Interviewer: What stands out at this site on the target, subunit IIB of a PTS fructose transporter from Lactobacillales?

Designer: A tyrosine on a short helix, with several binder side chains gathered around it. Every structure and effect here is a prediction, with no binding measurements behind it.

Interviewer: The target sequence is MTKILAACGAGVNSSHQIKHAIEEEMKKRGYSVTCDAVMIKDITEDMLNKYDIFAEIADTDFSFDIKIPVVNAGPILYRIPAMAKPVYDEIESIIK

The starting minibinder, 87 residues long, is SPKERYLPAFVKLLFKLVMLLINGEAEKVTPALIAKLRRLAERMESPAALKGVDDFVQFAKDNAPNVTDDQGMDFFNRVRDRIMAEN

In silico complex, binder last:
């Protein structure tokens, strides 16, 4: 099972949209994925390292180095399927 | 079509600018970035996109530094929807 962390700087509503979209699409592609939605301010290095992928919605600037793969999930929020597809393709390539 | 050709670049830049407002980084919304957004809207030959640029400038002026996630995303979705509905 792949564990993804989705985060936004301003609030959790956009992170929840990303969470649901990622879980739904990866399930349709045949992968077992869970995604958690949090605020950036609540993330610690130890917490982040327990995940397989970090899905950022806007640029993040942590005081620590990110050691897991990072994908820019913002395009999912554009609600234009052709622009969301590369995000899902990138996640799939990491899972494989 | 010019609209289809430049729409991805326009949407990407508009989203970035809206996120800057949501994240409290309005000072990074520079005249140069607005000019780039306007040039993309002109290349799209899209009245809705051009209105979206003017609306963004006014939205930022009226609401920064207090733009919420819901407020900014509602604005972004409205501009995107008007462009997509345009014939």
């Amino acid at each position: 099972m792949t564990k993804i962390l989705a985060a936004c700087g301003a609030g959790v509503n956009s992170s929840h949209q990303i969470k649901h979209a990622i879980e739904e699409e990866m399930k349709k592609r045949g992968y077992s994925v869970t995604c958690d939605a949090v605020m950036i301010k609540d993330i610690t290095e130890d917490m982040l390292n327990k995940y397989d992928i970090f899905a950022e919605i806007a640029d993040t600037d942590f005081s620590f180095d990110i050691k897991i793969p990072v994908v820019n999930a913002g395009p999912i929020l554009y609600r234009i399927p052709a622009m969301a597809k590369p995000v899902y393709d990138e996640i799939e390539s990491i899972i494989k | 079509s010019p609209k289809e050709r430049y729409l991805p670049a326009f949407v990407k830049l508009l989203f970035k600018l809206v996120m800057l407002l949501i994240n409290g980084e309005a000072e990074k919304v520079t005249p140069a970035l607005i000019a780039k957004l306007r040039r993309l809207a002109e290349r799209m030959e899209s009245p809705a996109a051009l209105k979206g640029v003017d609306d963004f400038v006014q939205f930022a002026k009226d609401n920064a530094p207090n733009v919420t996630d819901d407020q900014g995303m509602d604005f972004f979705n409205r501009v995107r929807d008007r462009i997509m509905a345009e014939n």

That tyrosine is the target's Tyr78. One binder residue touching it is Phe15 in helix 1, which also meets target Ile57, Gly74 and Leu77. What does Phe15Gln do?

Designer: It is predicted to weaken binding greatly, and no reliable pose emerges. A polar amide probably cannot replace a ring on this hydrophobic patch.

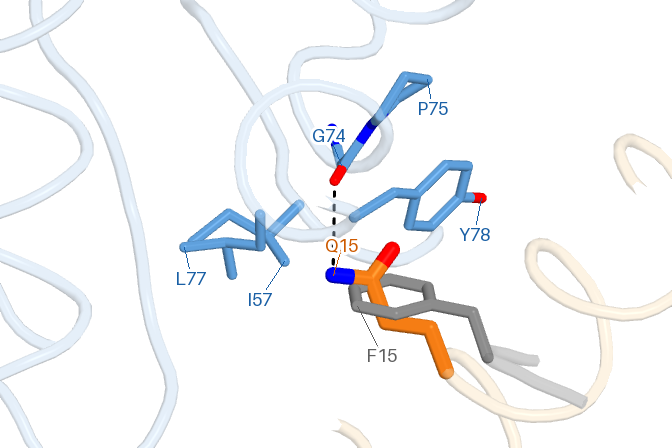
Phe15Gln near target Ile57, Gly74, Leu77 and Tyr78, with the old side chain gray, the new one orange and the target blue. In every panel, a dashed line is a polar contact in that particular model; the text counts only contacts that most of the models share.

Interviewer: Binder Lys12, on the same helix, only grazes target Tyr78. What about Lys12Pro?

Designer: That is predicted to strengthen binding, so it becomes the current lead. Proline rests against the tyrosine, and its compact, rigid ring may suit that aromatic surface.

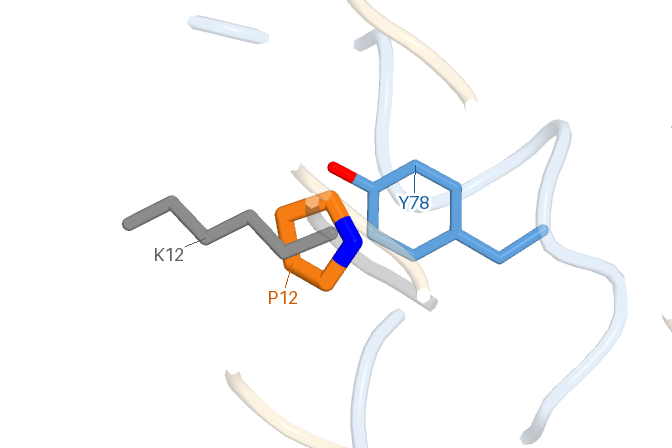
Lys12Pro beside target Tyr78.

Interviewer: Next is Phe15Gln + Ile22Val + Arg80Lys. Besides the phenylalanine's patch, binder Ile22 touches target Ala10. Binder Arg80, in helix 4, hydrogen-bonds to the target's Tyr78 backbone and lies against its Ile80 and like-charged Arg79.

Designer: Predicted binding is far weaker, with no dependable pose. Phe15Gln does that alone, so we learn little about the other two.

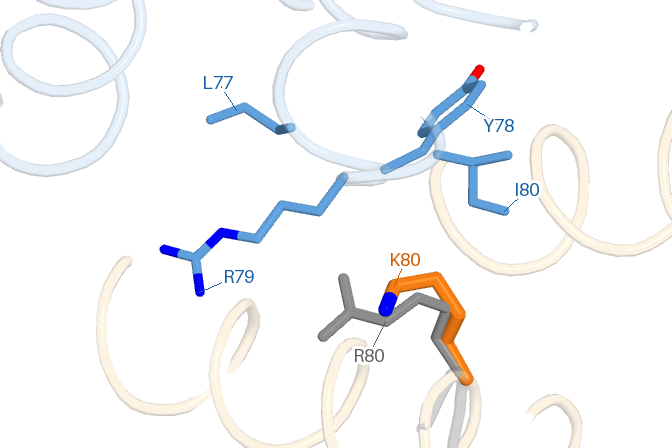
Arg80Lys, overlaid on the earlier design's pose, with target Leu77, Tyr78, Arg79 and Ile80.

Interviewer: And Phe15Leu, on that patch from target Ile57 to Tyr78?

Designer: It is predicted to weaken binding sharply, again leaving the pose uncertain. Being hydrophobic seems insufficient, as leucine lacks the ring's reach and flat face.

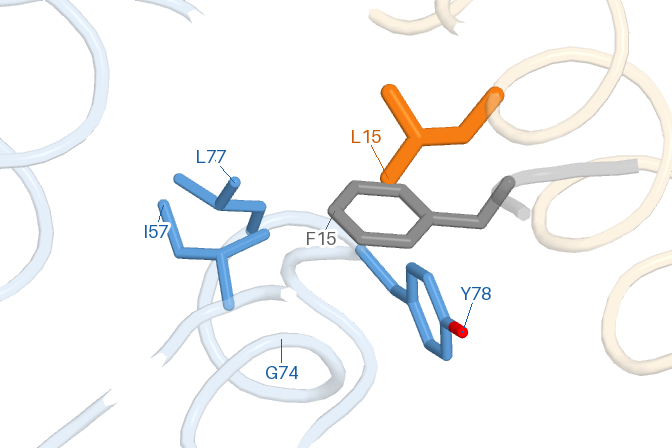
Phe15Leu with target Ile57, Gly74, Leu77 and Tyr78.

Interviewer: How does Phe15Ser fare on the same patch?

Designer: A large loss of binding is predicted. Serine keeps only target Tyr78, presumably leaving a gap that a new contact between binder Asp69 and target Asn13 cannot offset.

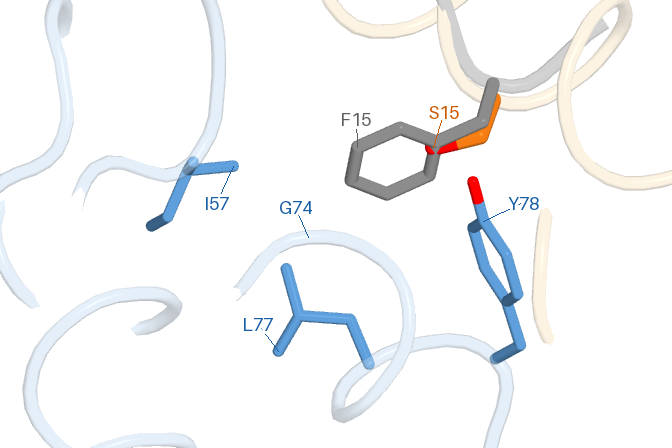
Phe15Ser with target Ile57, Gly74, Leu77 and Tyr78.

Interviewer: That Asp69, in helix 4, hydrogen-bonds to the side chain and backbone of target Ser14. What happens with Asp69Leu?

Designer: The model has binding weakening greatly. Leucine merely brushes target Ala10 and Gly11, while binder Ile22 loses target Ala10 and binder Asp70 loses its hydrogen bond to target Asn13. The carboxylate probably anchors this end of the interface through bonds leucine cannot make.

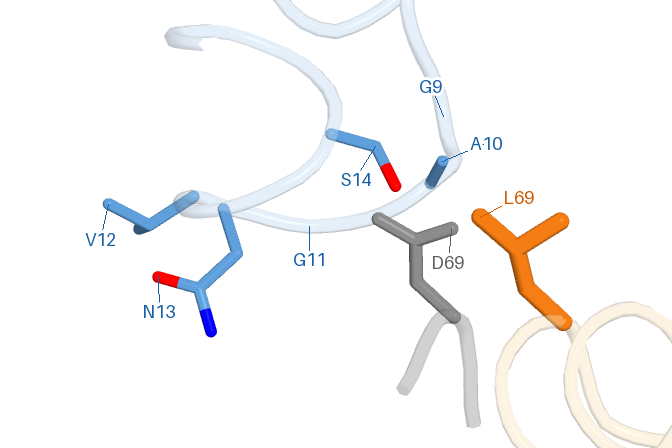
Asp69Leu beside target Gly9 through Ser14.

Interviewer: Binder Asp62, in helix 3, has no lasting target contact. What of Asp62Glu?

Designer: Predicted binding is essentially unchanged. Glutamate keeps the charge and makes no lasting contact either, so the current lead stands.

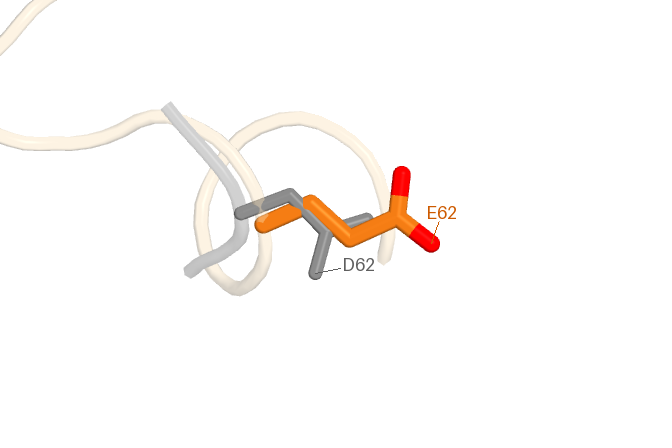
Asp62Glu, with no target residue near enough to draw.

Interviewer: Now Met19Ile + Ile22Leu + Asp69Thr. The original residues meet target Ala58, Ala10 and Ser14, respectively.

Designer: Together they are predicted to weaken binding. Ile19 loses steady contact, Leu22 only skims target Ala10, and Thr69 trades the Ser14 bonds for packing and a backbone hydrogen bond at Ala10. Binder Phe15 also loses target Gly74, and binder Asp70 loses target Asn13. The shared loosening may explain it, but no single substitution can be blamed.

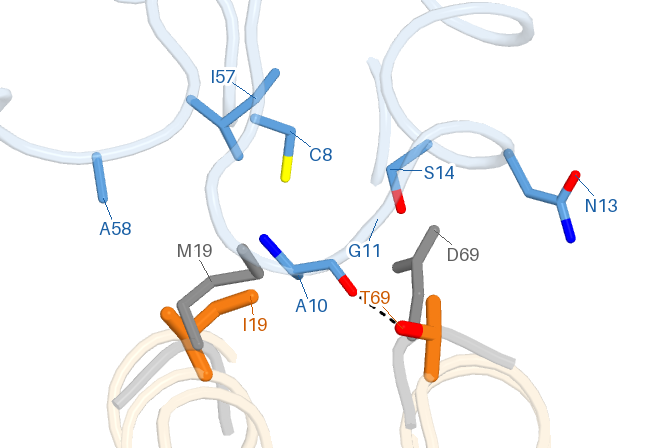
Asp69Thr and Met19Ile with target Cys8, Ala10, Gly11, Asn13, Ser14, Ile57 and Ala58.

Interviewer: Binder Pro12 sits against target Tyr78. What does Pro12Ile give?

Designer: Much weaker predicted binding. Isoleucine touches both Tyr78 and Met83 on the target, but binder Phe15 loses target Gly74. The branched side chain may nudge helix 1 out of place, so an added contact need not help.

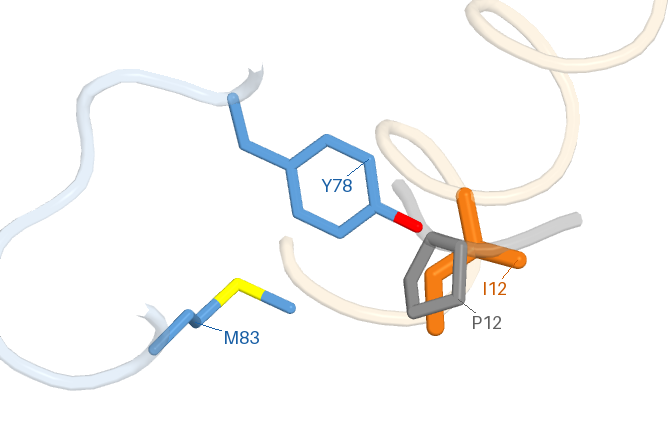
Pro12Ile with target Tyr78 and Met83.

Interviewer: Binder Asp70 hydrogen-bonds to target Asn13. How about Asp70Thr?

Designer: It makes little difference to predicted binding and is not kept. Threonine hardly reaches Asn13, which suggests that bond contributes little.

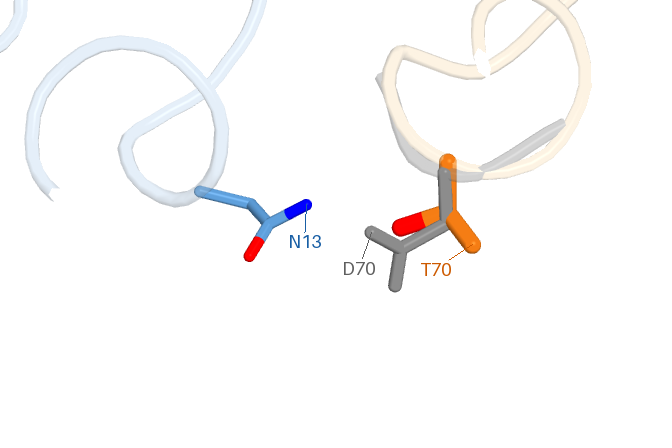
Asp70Thr beside target Asn13.

Interviewer: Binder Asn77, also in helix 4, lightly touches target Leu77 and Arg79. What follows from Asn77Trp?

Designer: Binding is predicted to strengthen, making this the current lead. Tryptophan lies against target Gln17 and Arg79 and hydrogen-bonds to the target's Leu77 backbone. Binder Arg80 now bonds to the Arg79 backbone, without the close approach of like charges. The indole likely helps by offering both a broad surface and a hydrogen-bond donor.

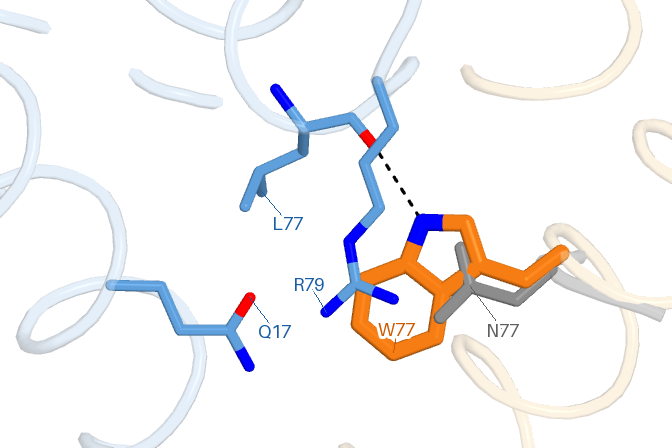
Asn77Trp with target Gln17, Leu77 and Arg79.

Interviewer: On that design, what does Phe15Met do where the ring meets target Ile57, Gly74, Leu77 and Tyr78?

Designer: It is predicted to weaken binding. Methionine holds Leu77 and Tyr78 but loses the other two, and binder Met19 shifts from target Ala58 to Cys8. A flexible chain apparently covers only part of the ring's footprint.

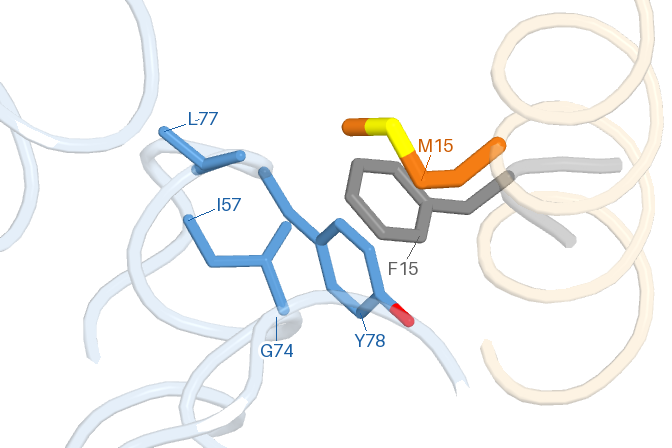
Phe15Met with target Ile57, Gly74, Leu77 and Tyr78.

Interviewer: Binder Arg80 now bonds to the target's Arg79 backbone and touches its Ile80. What about Arg80Lys alone?

Designer: Stronger binding is predicted, and this becomes the current lead. Lysine makes the same contacts, so they don't explain the gain. Its slimmer tip might fit more easily beside the target's arginine.

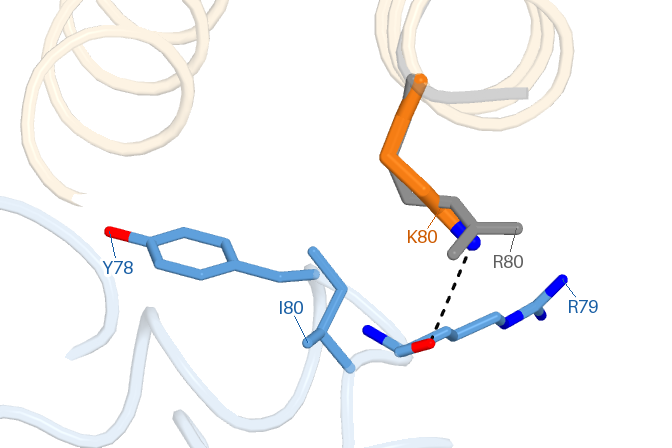
Arg80Lys with target Tyr78, Arg79 and Ile80.

Interviewer: Next comes Asn23Met + Leu33Gly + Asp69Glu. Binder Asn23, in helix 1, hydrogen-bonds to the target's Ala10 backbone. Binder Leu33, in helix 2, has no steady contact, and Asp69 touches target Gly11 and bonds to Ser14.

Designer: The set is predicted to strengthen binding, and all three enter the current lead. Met23 settles against target Gly9, Ala10 and Ala58, while Gly33 makes no steady contact. Glu69 keeps the aspartate's contacts, packs against target Asn13 and Ser14, and adds a hydrogen bond to the Asn13 backbone. Longer reach at positions 23 and 69 plausibly helps, though the credit cannot be divided.

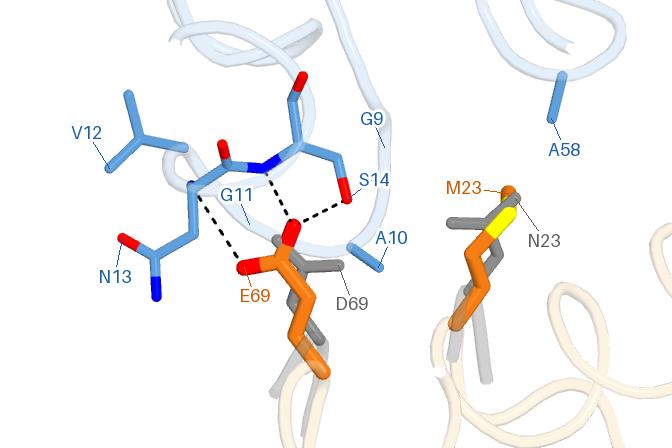
Asp69Glu and Asn23Met with target Gly9 through Ser14 and Ala58.

Interviewer: What does Lys80His do, where lysine meets the target's Arg79 backbone and Ile80?

Designer: It is predicted to weaken binding severely, with no trustworthy pose. Histidine is shorter, stiffer and mostly uncharged, and probably cannot reach that backbone as lysine and arginine do.

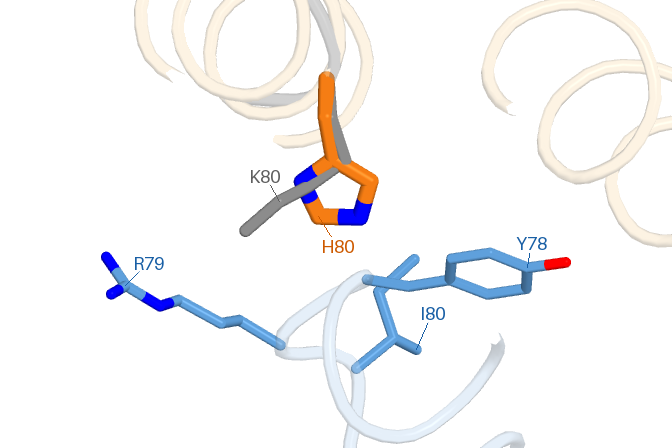
Lys80His, overlaid on the earlier design's pose, with target Tyr78, Arg79 and Ile80.

Interviewer: And Ile22Met, where isoleucine rests on target Ala10?

Designer: Predicted binding stays about level, so the current lead remains. Methionine keeps Ala10, and binder Met19 picks up target Cys8. Either side chain seems able to cover that alanine.

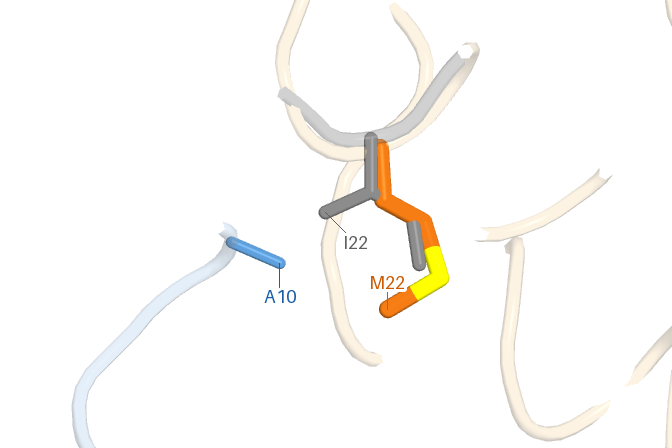
Ile22Met beside target Ala10.

Interviewer: Which design is best overall?

Designer: The one carrying Lys12Pro + Asn23Met + Leu33Gly + Asp69Glu + Asn77Trp + Arg80Lys. It is predicted to bind far more strongly than the start, with a confidently modelled interface. Its sequence is SPKERYLPAFVPLLFKLVMLLIMGEAEKVTPAGIAKLRRLAERMESPAALKGVDDFVQFAKDNAPNVTEDQGMDFFWRVKDRIMAEN

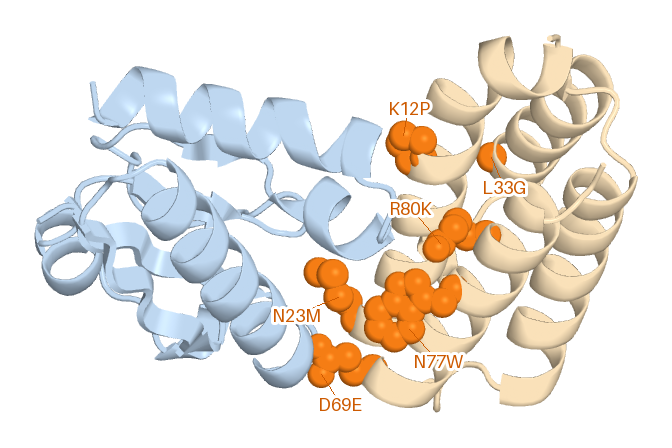
The final complex, target pale blue and binder pale orange, with side chains that differ from the start as orange spheres.

Interviewer: So what does this target want from a binder?

Designer: The predictions favor a hydrophobic cluster around target Tyr78, with binder Phe15 spanning the patch and compact Pro12 beside it, accompanied by Pro8, Val11 and Phe76. Along the target's Leu77 to Ile80 stretch, they favor Trp77 and Lys80 on the binder, each pairing surface contact with a backbone hydrogen bond.

At the other end, they favor an acidic binder residue at 69 bonding to target Ser14, and isoleucine or methionine at 22 over target Ala10. Glu69 and Met23 look useful, though they are supported only as part of a set. Binder positions 62 and 70 tolerate the substitutions tried. The predictions argue against giving up the Phe15 ring, and against isoleucine at 12, leucine at 69 or histidine at 80.